# Nanobody design against an Actinoplanes PadR family transcriptional regulator

Target sequence: MPEPTLLILTALSAQPLHGYGIVQSVLLLSGGEVKLRPGLLFGALDRLDQQGLIAVDREDEVGGRVRRYYRLSDRGAAVLAAQPRPRATVAVRPSLAGGAA

Starting nanobody, numbered sequentially along the chain: EVQLVESGGGLVQPGGSLRLSCAASGGTFTSRIWGWFRQAPGKEREFVAAIWLNIGHTAYADSVKGRFTISADNSKNTAYLQMNSLKPEDTAVYYCAKMNDYGDLDWGQGTLVTVSS

Structure prediction before any mutation:
Amino acid sequence: MPEPTLLILTALSAQPLHGYGIVQSVLLLSGGEVKLRPGLLFGALDRLDQQGLIAVDREDEVGGRVRRYYRLSDRGAAVLAAQPRPRATVAVRPSLAGGAA
Amino acid sequence: EVQLVESGGGLVQPGGSLRLSCAASGGTFTSRIWGWFRQAPGKEREFVAAIWLNIGHTAYADSVKGRFTISADNSKNTAYLQMNSLKPEDTAVYYCAKMNDYGDLDWGQGTLVTVSS
Repeated sequence: MPEPTLLILTALSAQPLHGYGIVQSVLLLSGGEVKLRPGLLFGALDRLDQQGLIAVDREDEVGGRVRRYYRLSDRGAAVLAAQPRPRATVAVRPSLAGGAA
Repeated sequence: EVQLVESGGGLVQPGGSLRLSCAASGGTFTSRIWGWFRQAPGKEREFVAAIWLNIGHTAYADSVKGRFTISADNSKNTAYLQMNSLKPEDTAVYYCAKMNDYGDLDWGQGTLVTVSS
């Protein structure tokens, strides 16, 4: 799994996000090292959606513009969980993300 | 509306320490993602540290690793940045950021840290 794709899936494991939220989350996860360009982001999102790894969660109107939020699918979560032990603390435990609050 | 208020900035000598705090108020927060950024005069805002409480992940810029520690207390809606072994190049306005429920970063107004003899 290419590293930017892994970061995108990890970002979405925490919460549904719109495009810019994904860019910011990937930046945070990578310690400032991965800055996704918008064009590359939306191409990756379209591909991940077509592969069934993510799905549209909802669409909202913000400031007169439609925002599309993506979520991690069950297949996407399985792919992320099948990763070998991460070299960094990228490890994700999706089952804990919504239950600890 | 959600507000982030930083505190703890000030003047400190090289080698000194400061602890920054960032309190969030005015809403409900399901996101457990906080960040600290800084902007030195004439420079672009740069990443400093982030914490993802839901997965136990922290990340740091290389320039601060081993010297700065981010933490957060979710019960107080507060994040912290412990800054040790401060250097003149750490001089900047420090901004906290928190991922909100809409997937955007909310930003504080900043707190000035000056490291100077």

None of these binders was made or assayed, and all structures and binding effects are computed predictions.

## Ile55 to Tyr, His57 to Ser, Thr58 to Ile and Asn100 to His

This mutant, with three changes in CDR2 and one in CDR3, was strongly disfavored by the calculation. In the starting nanobody, His57 lay against target Leu29 and hydrogen-bonded to its backbone, while the backbone of Asn100 bonded to target Gln15. Ile55 and Thr58 made little contact. The shorter serine may have failed to reach Leu29, but the mutant had no reliable pose in which to check this.

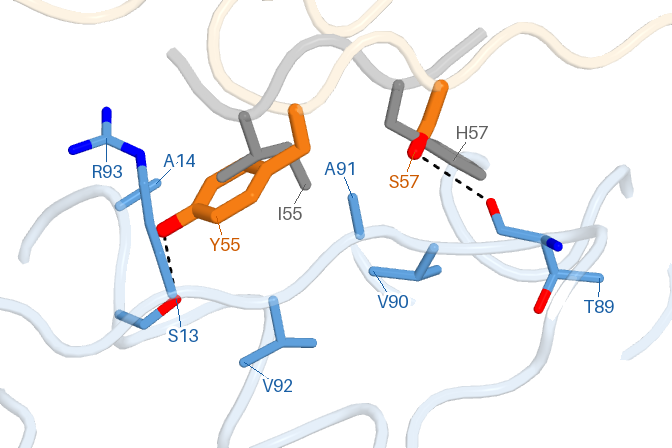
Ile55 to Tyr and His57 to Ser near target Ser13, Ala14 and Arg93, with old side chains gray, new ones orange and target residues blue. Only one of the repeated predictions is pictured each time, with dashes for its possible hydrogen bonds; the description keeps to bonds found in a majority of the models.

## Trp52 to Tyr

Changing Trp52 to Tyr in CDR2 was predicted to stabilize the complex greatly. Tryptophan had rested on target Ala11, Ala14, Ser25 and Leu29. Tyrosine kept Ala14 and Leu29, added Leu28, and hydrogen-bonded to both the side chain and backbone of Ser25. It probably suited this patch because its ring covered the nonpolar helical surface while its hydroxyl satisfied the serine. This mutant became the parent sequence.

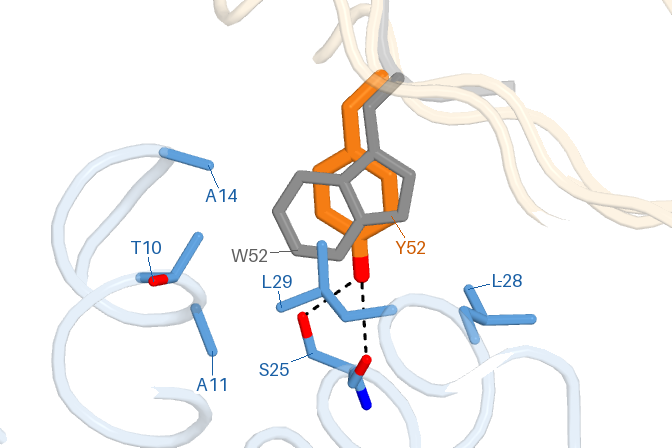
Trp52 to Tyr among target Ala14, Ser25, Leu28 and Leu29.

## Ile55 to Tyr and Asp101 to Arg

The predicted effect of this pair was strongly negative. Ile55 in CDR2 had only grazed target Thr10, Ser13 and Leu29, and Asp101 in CDR3 was just as loosely placed by target Gln15 and Arg58. Reversing the charge near Arg58 could have caused repulsion, but no dependable pose emerged and the two changes could not be separated.

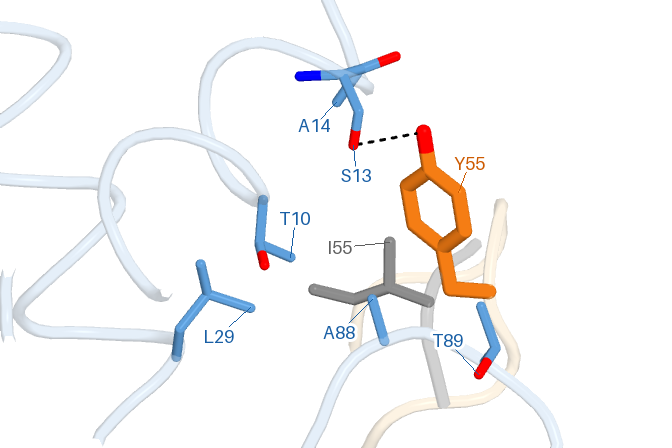
Ile55 to Tyr near target Thr10, Ser13, Ala14 and Leu29.

## Tyr52 to Val and Tyr102 to Val

Replacing both tyrosines with valine was predicted to destabilize the complex severely. Val52 reached only target Leu29, giving up Ala14, Leu28 and the bonds to Ser25, and binder Met99 lost contact with target Gln15. In CDR3, Val102 preserved the bonds to target His18 and Tyr69, which came from its main chain. Position 52 was therefore the likelier source of the loss.

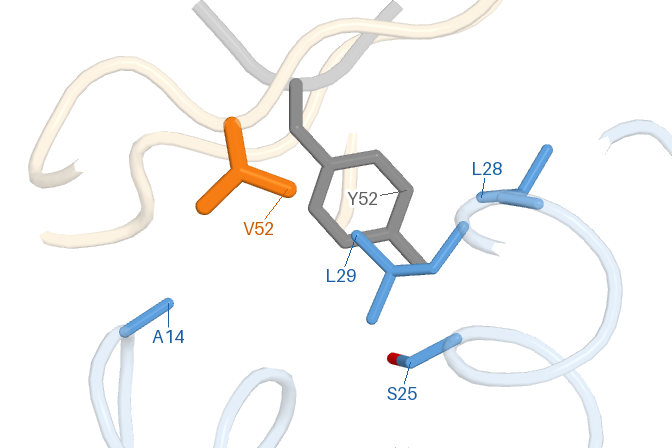
Tyr52 to Val beside target Ala14, Ser25, Leu28 and Leu29.

## Tyr52 to Ser, Asp101 to Tyr, Gly103 to Leu and Asp104 to Gln

The calculation heavily disfavored these four changes and could not place the mutant with confidence. Serine retained a hydroxyl at position 52 but lacked the ring that had carried it to target Ser25. Neutral glutamine could not reproduce the salt bridge from Asp104 to target Arg67. Added bulk at the lightly contacting positions 101 and 103 may also have crowded CDR3.

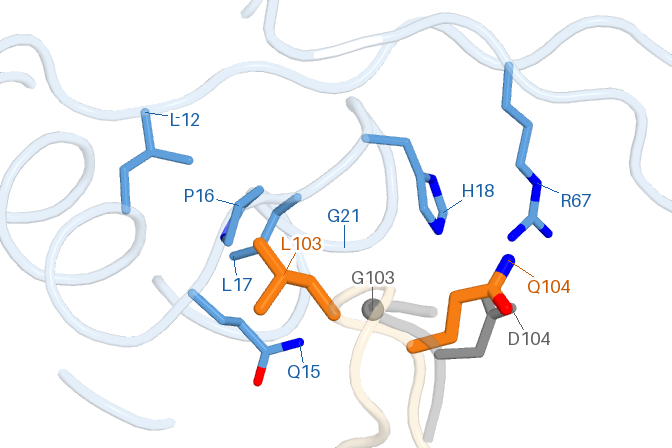
Gly103 to Leu and Asp104 to Gln, overlaid on the parent pose near target Leu17, His18 and Arg67.

## Tyr102 to His and Asp104 to Leu

These two CDR3 changes had a positive predicted effect. His102 hydrogen-bonded to target Tyr69, replacing the old main-chain bonds to His18 and Tyr69. Leu104 gave up the aspartate's links to target His18 and Arg67 and settled against Tyr20.

Elsewhere, binder Ala59 met target Leu29, Met99 moved from target Gln15 to Gln24, and Ser31 lost its bond to Gln15. New nonpolar contact may have outweighed the polar losses, though neither change could be credited alone. Both were carried into the parent sequence.

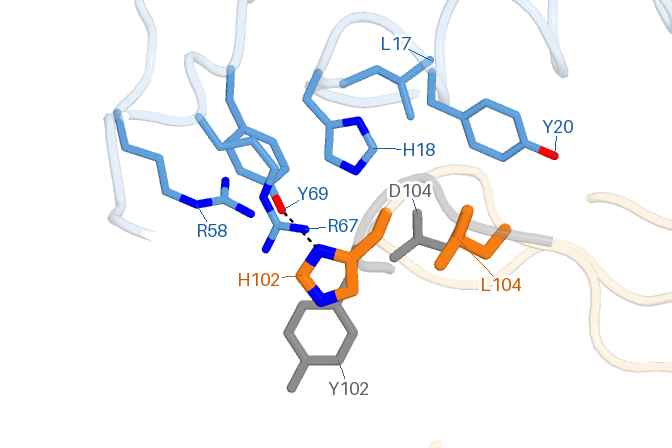
Tyr102 to His and Asp104 to Leu near target His18, Tyr20, Arg67 and Tyr69.

## Tyr52 to Arg, Asp101 to Asn, Gly103 to Asp and Leu105 to Ile

This combination was predicted to be highly destabilizing, and its pose remained uncertain. The three CDR3 residues had made only glancing contacts, whereas Tyr52 had been closely engaged. Arginine there would bring a flexible, charged side chain to target Ala14, Leu28 and Leu29, plausibly a poor match for that nonpolar surface.

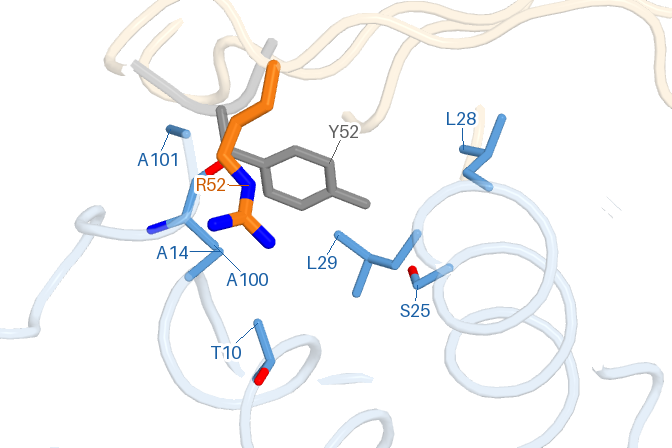
Tyr52 to Arg near target Ala14, Ser25, Leu28 and Leu29.

## Phe29 to Ser, Ser31 to Val, Met99 to Phe and Leu104 to Asp

The calculation favored this mutant. In CDR1, Val31 sat against target Gln15, which serine had only brushed, while position 29 made no lasting contact before or after. In CDR3, Phe99 kept methionine's contacts with target Gln24 and Ser25 and extended to Leu28, as might be expected of a broad ring lying along a helix.

Asp104 traded the contact with target Tyr20 for its earlier hydrogen bond to His18 and salt bridge to Arg67. Binder His102 now bonded to target Tyr69 through its backbone, and the backbone of Gly103 bonded to target His18. Fuller packing and restored charge pairing may both have helped. All four changes entered the parent sequence.

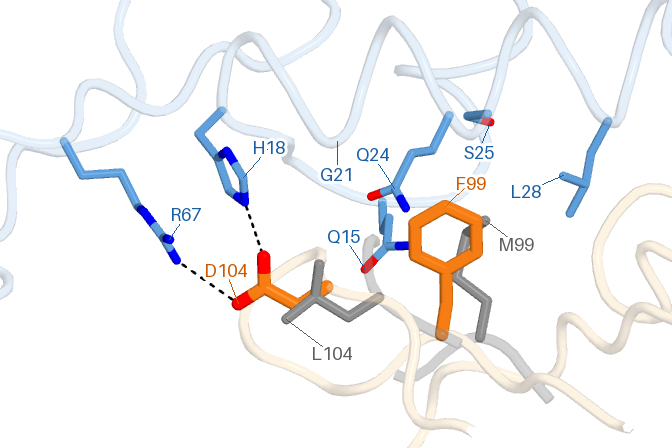
Met99 to Phe and Leu104 to Asp with target His18, Gln24, Ser25, Leu28 and Arg67.

## Tyr52 to Leu and Ile55 to Leu

With leucine at both CDR2 positions, the predicted effect was sharply negative. Leu52 held only target Leu29, and Leu55 lost isoleucine's contact with target Ala14. The nanobody shifted, bringing its Ile33 onto Ala14 and moving the hydrogen bonding of its Asn54 from target Ala14 to Ser13. These new contacts apparently could not make up for the tyrosine's ring and hydroxyl.

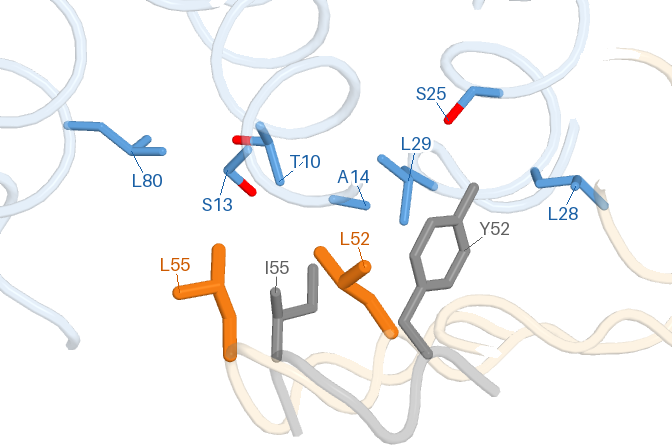
Tyr52 to Leu and Ile55 to Leu near target Ser13, Ala14, Ser25 and Leu29.

## Val31 to Gly, Tyr52 to Phe, Asp104 to Glu and Leu105 to Phe

This mutant was strongly disfavored by the calculation. Phe52 still covered target Leu28 and Leu29, but lost Ala14 and had no hydroxyl for Ser25. Gly31 left target Gln15, and the longer Glu104 lost the bond to target His18 and scarcely reached Arg67. Phe105 lay on target Leu28, whereas leucine had met Gln24.

The rest of CDR3 also changed partners: Phe99 exchanged target Leu28 for Gln15 and Gly21, and the backbone of Asn100 bonded to Gln15, while His102 and Gly103 lost their backbone bonds. Even conservative changes seemed able to disrupt polar contacts, though the cost could not be assigned to any one.

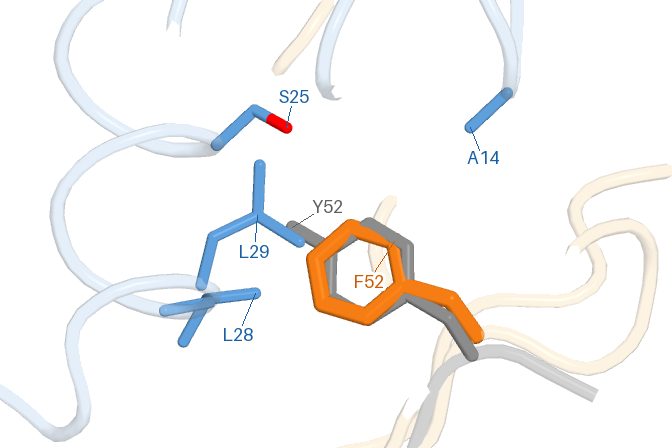
Tyr52 to Phe beside target Ala14, Ser25, Leu28 and Leu29.

## Asn100 to Val and Asp104 to Glu

Together, these CDR3 changes were predicted to destabilize the complex markedly, and no trustworthy pose was found. Asn100 had made only marginal contact with target Gln15, while Asp104 had engaged target His18 and Arg67. Glutamate kept the charge but may have placed it badly, or the branched valine may have altered the loop's shape.

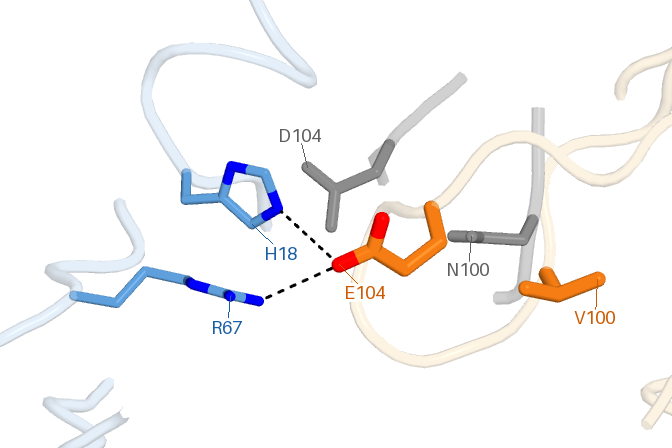
Asn100 to Val and Asp104 to Glu with target His18 and Arg67.

## Val31 to Gln, Phe99 to Ser, His102 to Ile and Gly103 to Phe

The predicted effect was again strongly negative, with no settled pose. Serine would leave bare much of the surface Phe99 had covered on target Gln24, Ser25 and Leu28, and glutamine replaced the compact valine at target Gln15. His102 and Gly103 had bonded to target Tyr69 and His18 through their backbones, a close approach that a large ring at position 103 might obstruct.

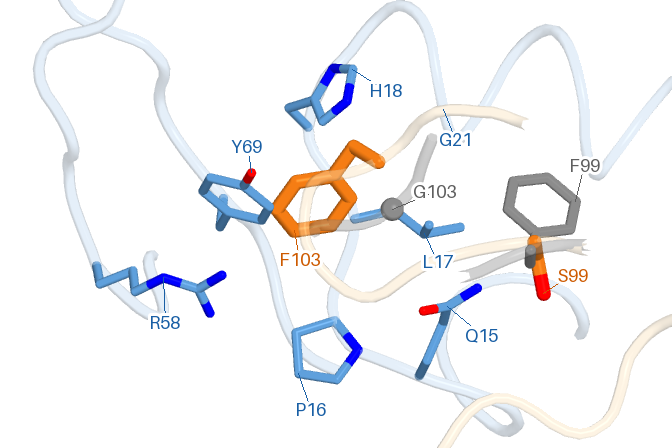
Gly103 to Phe and Phe99 to Ser, overlaid on the parent pose near target Gln15, His18, Gly21 and Tyr69.

## Ile33 to Lys, Tyr52 to Met, His102 to Gln and Gly103 to Tyr

These changes were heavily disfavored, and the calculation gave no convincing placement. Lysine introduced a charge in CDR1 where Ile33 had loosely faced target Ala14, Gln15 and Leu28. Methionine lacked the hydroxyl that Tyr52 had offered target Ser25. The changes at 102 and 103 may also have disturbed the backbone bonds to target Tyr69 and His18.

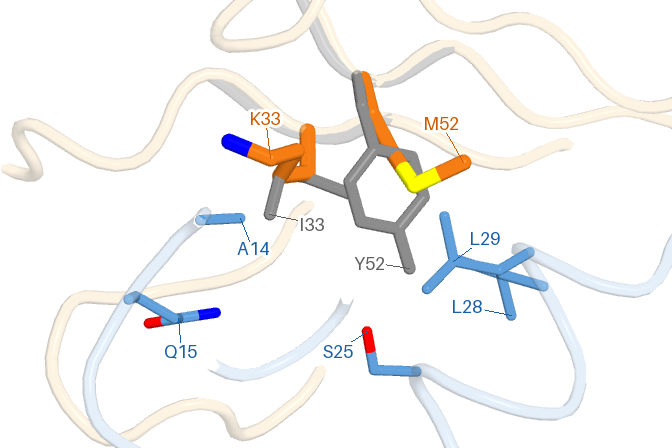
Tyr52 to Met and Ile33 to Lys, overlaid on the parent pose near target Ala14, Gln15, Ser25 and Leu28.

## Ile55 to Asn, Ala59 to Asn, Asp104 to Trp and Leu105 to His

A large destabilization was predicted for this mutant, whose pose was unresolved. More polar side chains replaced Ile55 on target Ala14, Leu105 on target Gln24, and Ala59 at the edge of target Leu28, Leu29 and Gly31. Tryptophan also removed the charge paired with target Arg67. An earlier favored mutant had lacked that salt bridge, so its loss may not have been the whole cause.

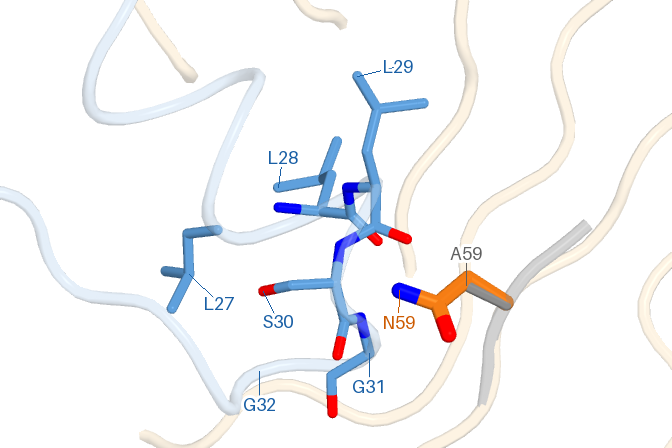
Ala59 to Asn, overlaid on the parent pose near target Leu28, Leu29 and Gly31.

## Tyr52 to Phe and Asn100 to Glu

The calculation strongly disfavored this pair and produced no reliable pose. Phenylalanine removed only the hydroxyl of Tyr52, its link to target Ser25. This fitted the idea that a ring alone was insufficient, although the new charge at position 100, near target Gln15, could also have contributed.

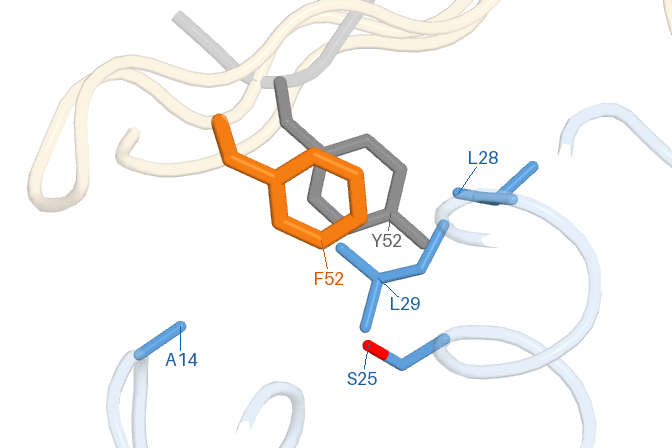
Tyr52 to Phe near target Ala14, Ser25, Leu28 and Leu29.

## Asn54 to Thr and Ile55 to Tyr

These neighboring CDR2 changes had a large negative predicted effect. Asn54 had lain against target Ala14 and bonded to its backbone, whereas Thr54 made no stable contact. Tyr55 kept isoleucine's contact with Ala14 and added hydrogen bonds to target Ser13 and the backbones of Ser13 and Ala14. Losing Asn54 may have mattered, but the contacts alone did not explain so large a drop.

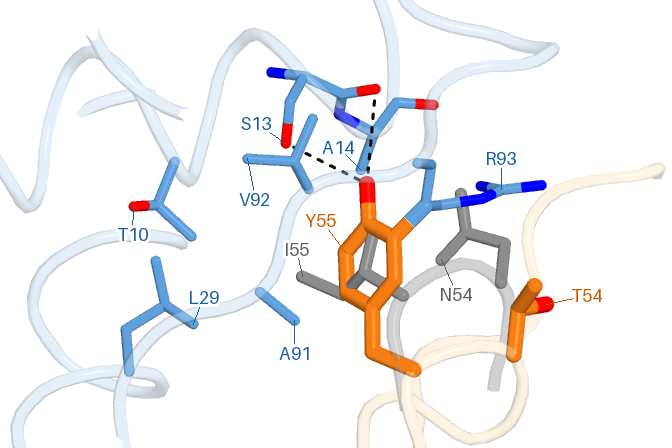
Asn54 to Thr and Ile55 to Tyr near target Thr10, Ser13, Ala14 and Leu29.

## The final sequence and what the predictions favored

The best design carried Phe29 to Ser, Ser31 to Val, Trp52 to Tyr, Met99 to Phe and Tyr102 to His. It had a confidently modelled interface and was strongly favored over the starting nanobody.

Final sequence: EVQLVESGGGLVQPGGSLRLSCAASGGTSTVRIWGWFRQAPGKEREFVAAIYLNIGHTAYADSVKGRFTISADNSKNTAYLQMNSLKPEDTAVYYCAKFNDHGDLDWGQGTLVTVSS

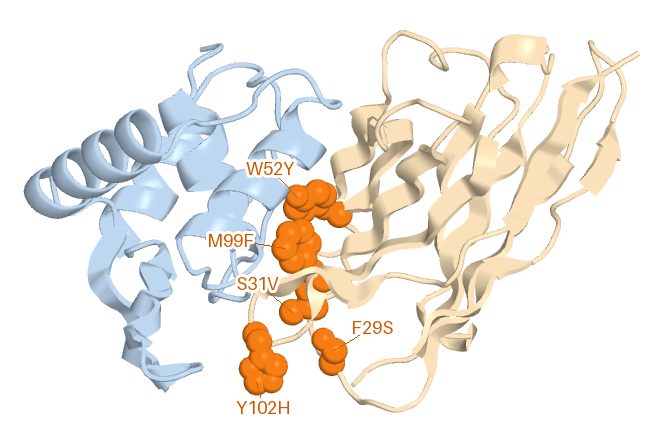
The whole final complex, with the target pale blue, the binder pale orange and side chains that differ from the start as orange spheres.

The predictions favored nonpolar and aromatic cover for target Leu28 and Leu29, supplied by binder framework residues Phe37 and Phe47 together with Ala50, Tyr52, His57 and Phe99. Tyrosine at 52 had the clearest support, offering a ring for the leucines and a hydroxyl for target Ser25. Around this core, the favored design placed Asn54 and Ile55 on target Ala14, Val31 on Gln15 and Leu105 on Gln24. In CDR3, the backbones of His102 and Gly103 bonded to target Tyr69 and His18, and the short, acidic Asp104 engaged His18 and Arg67, although leucine there had also appeared in a favored mutant.

The calculation disfavored every mutant that replaced Tyr52, altered Ile55, enlarged Gly103 or put glutamate at 104. These changes always came with others, so they are best avoided as likely rather than isolated causes of weaker predicted binding.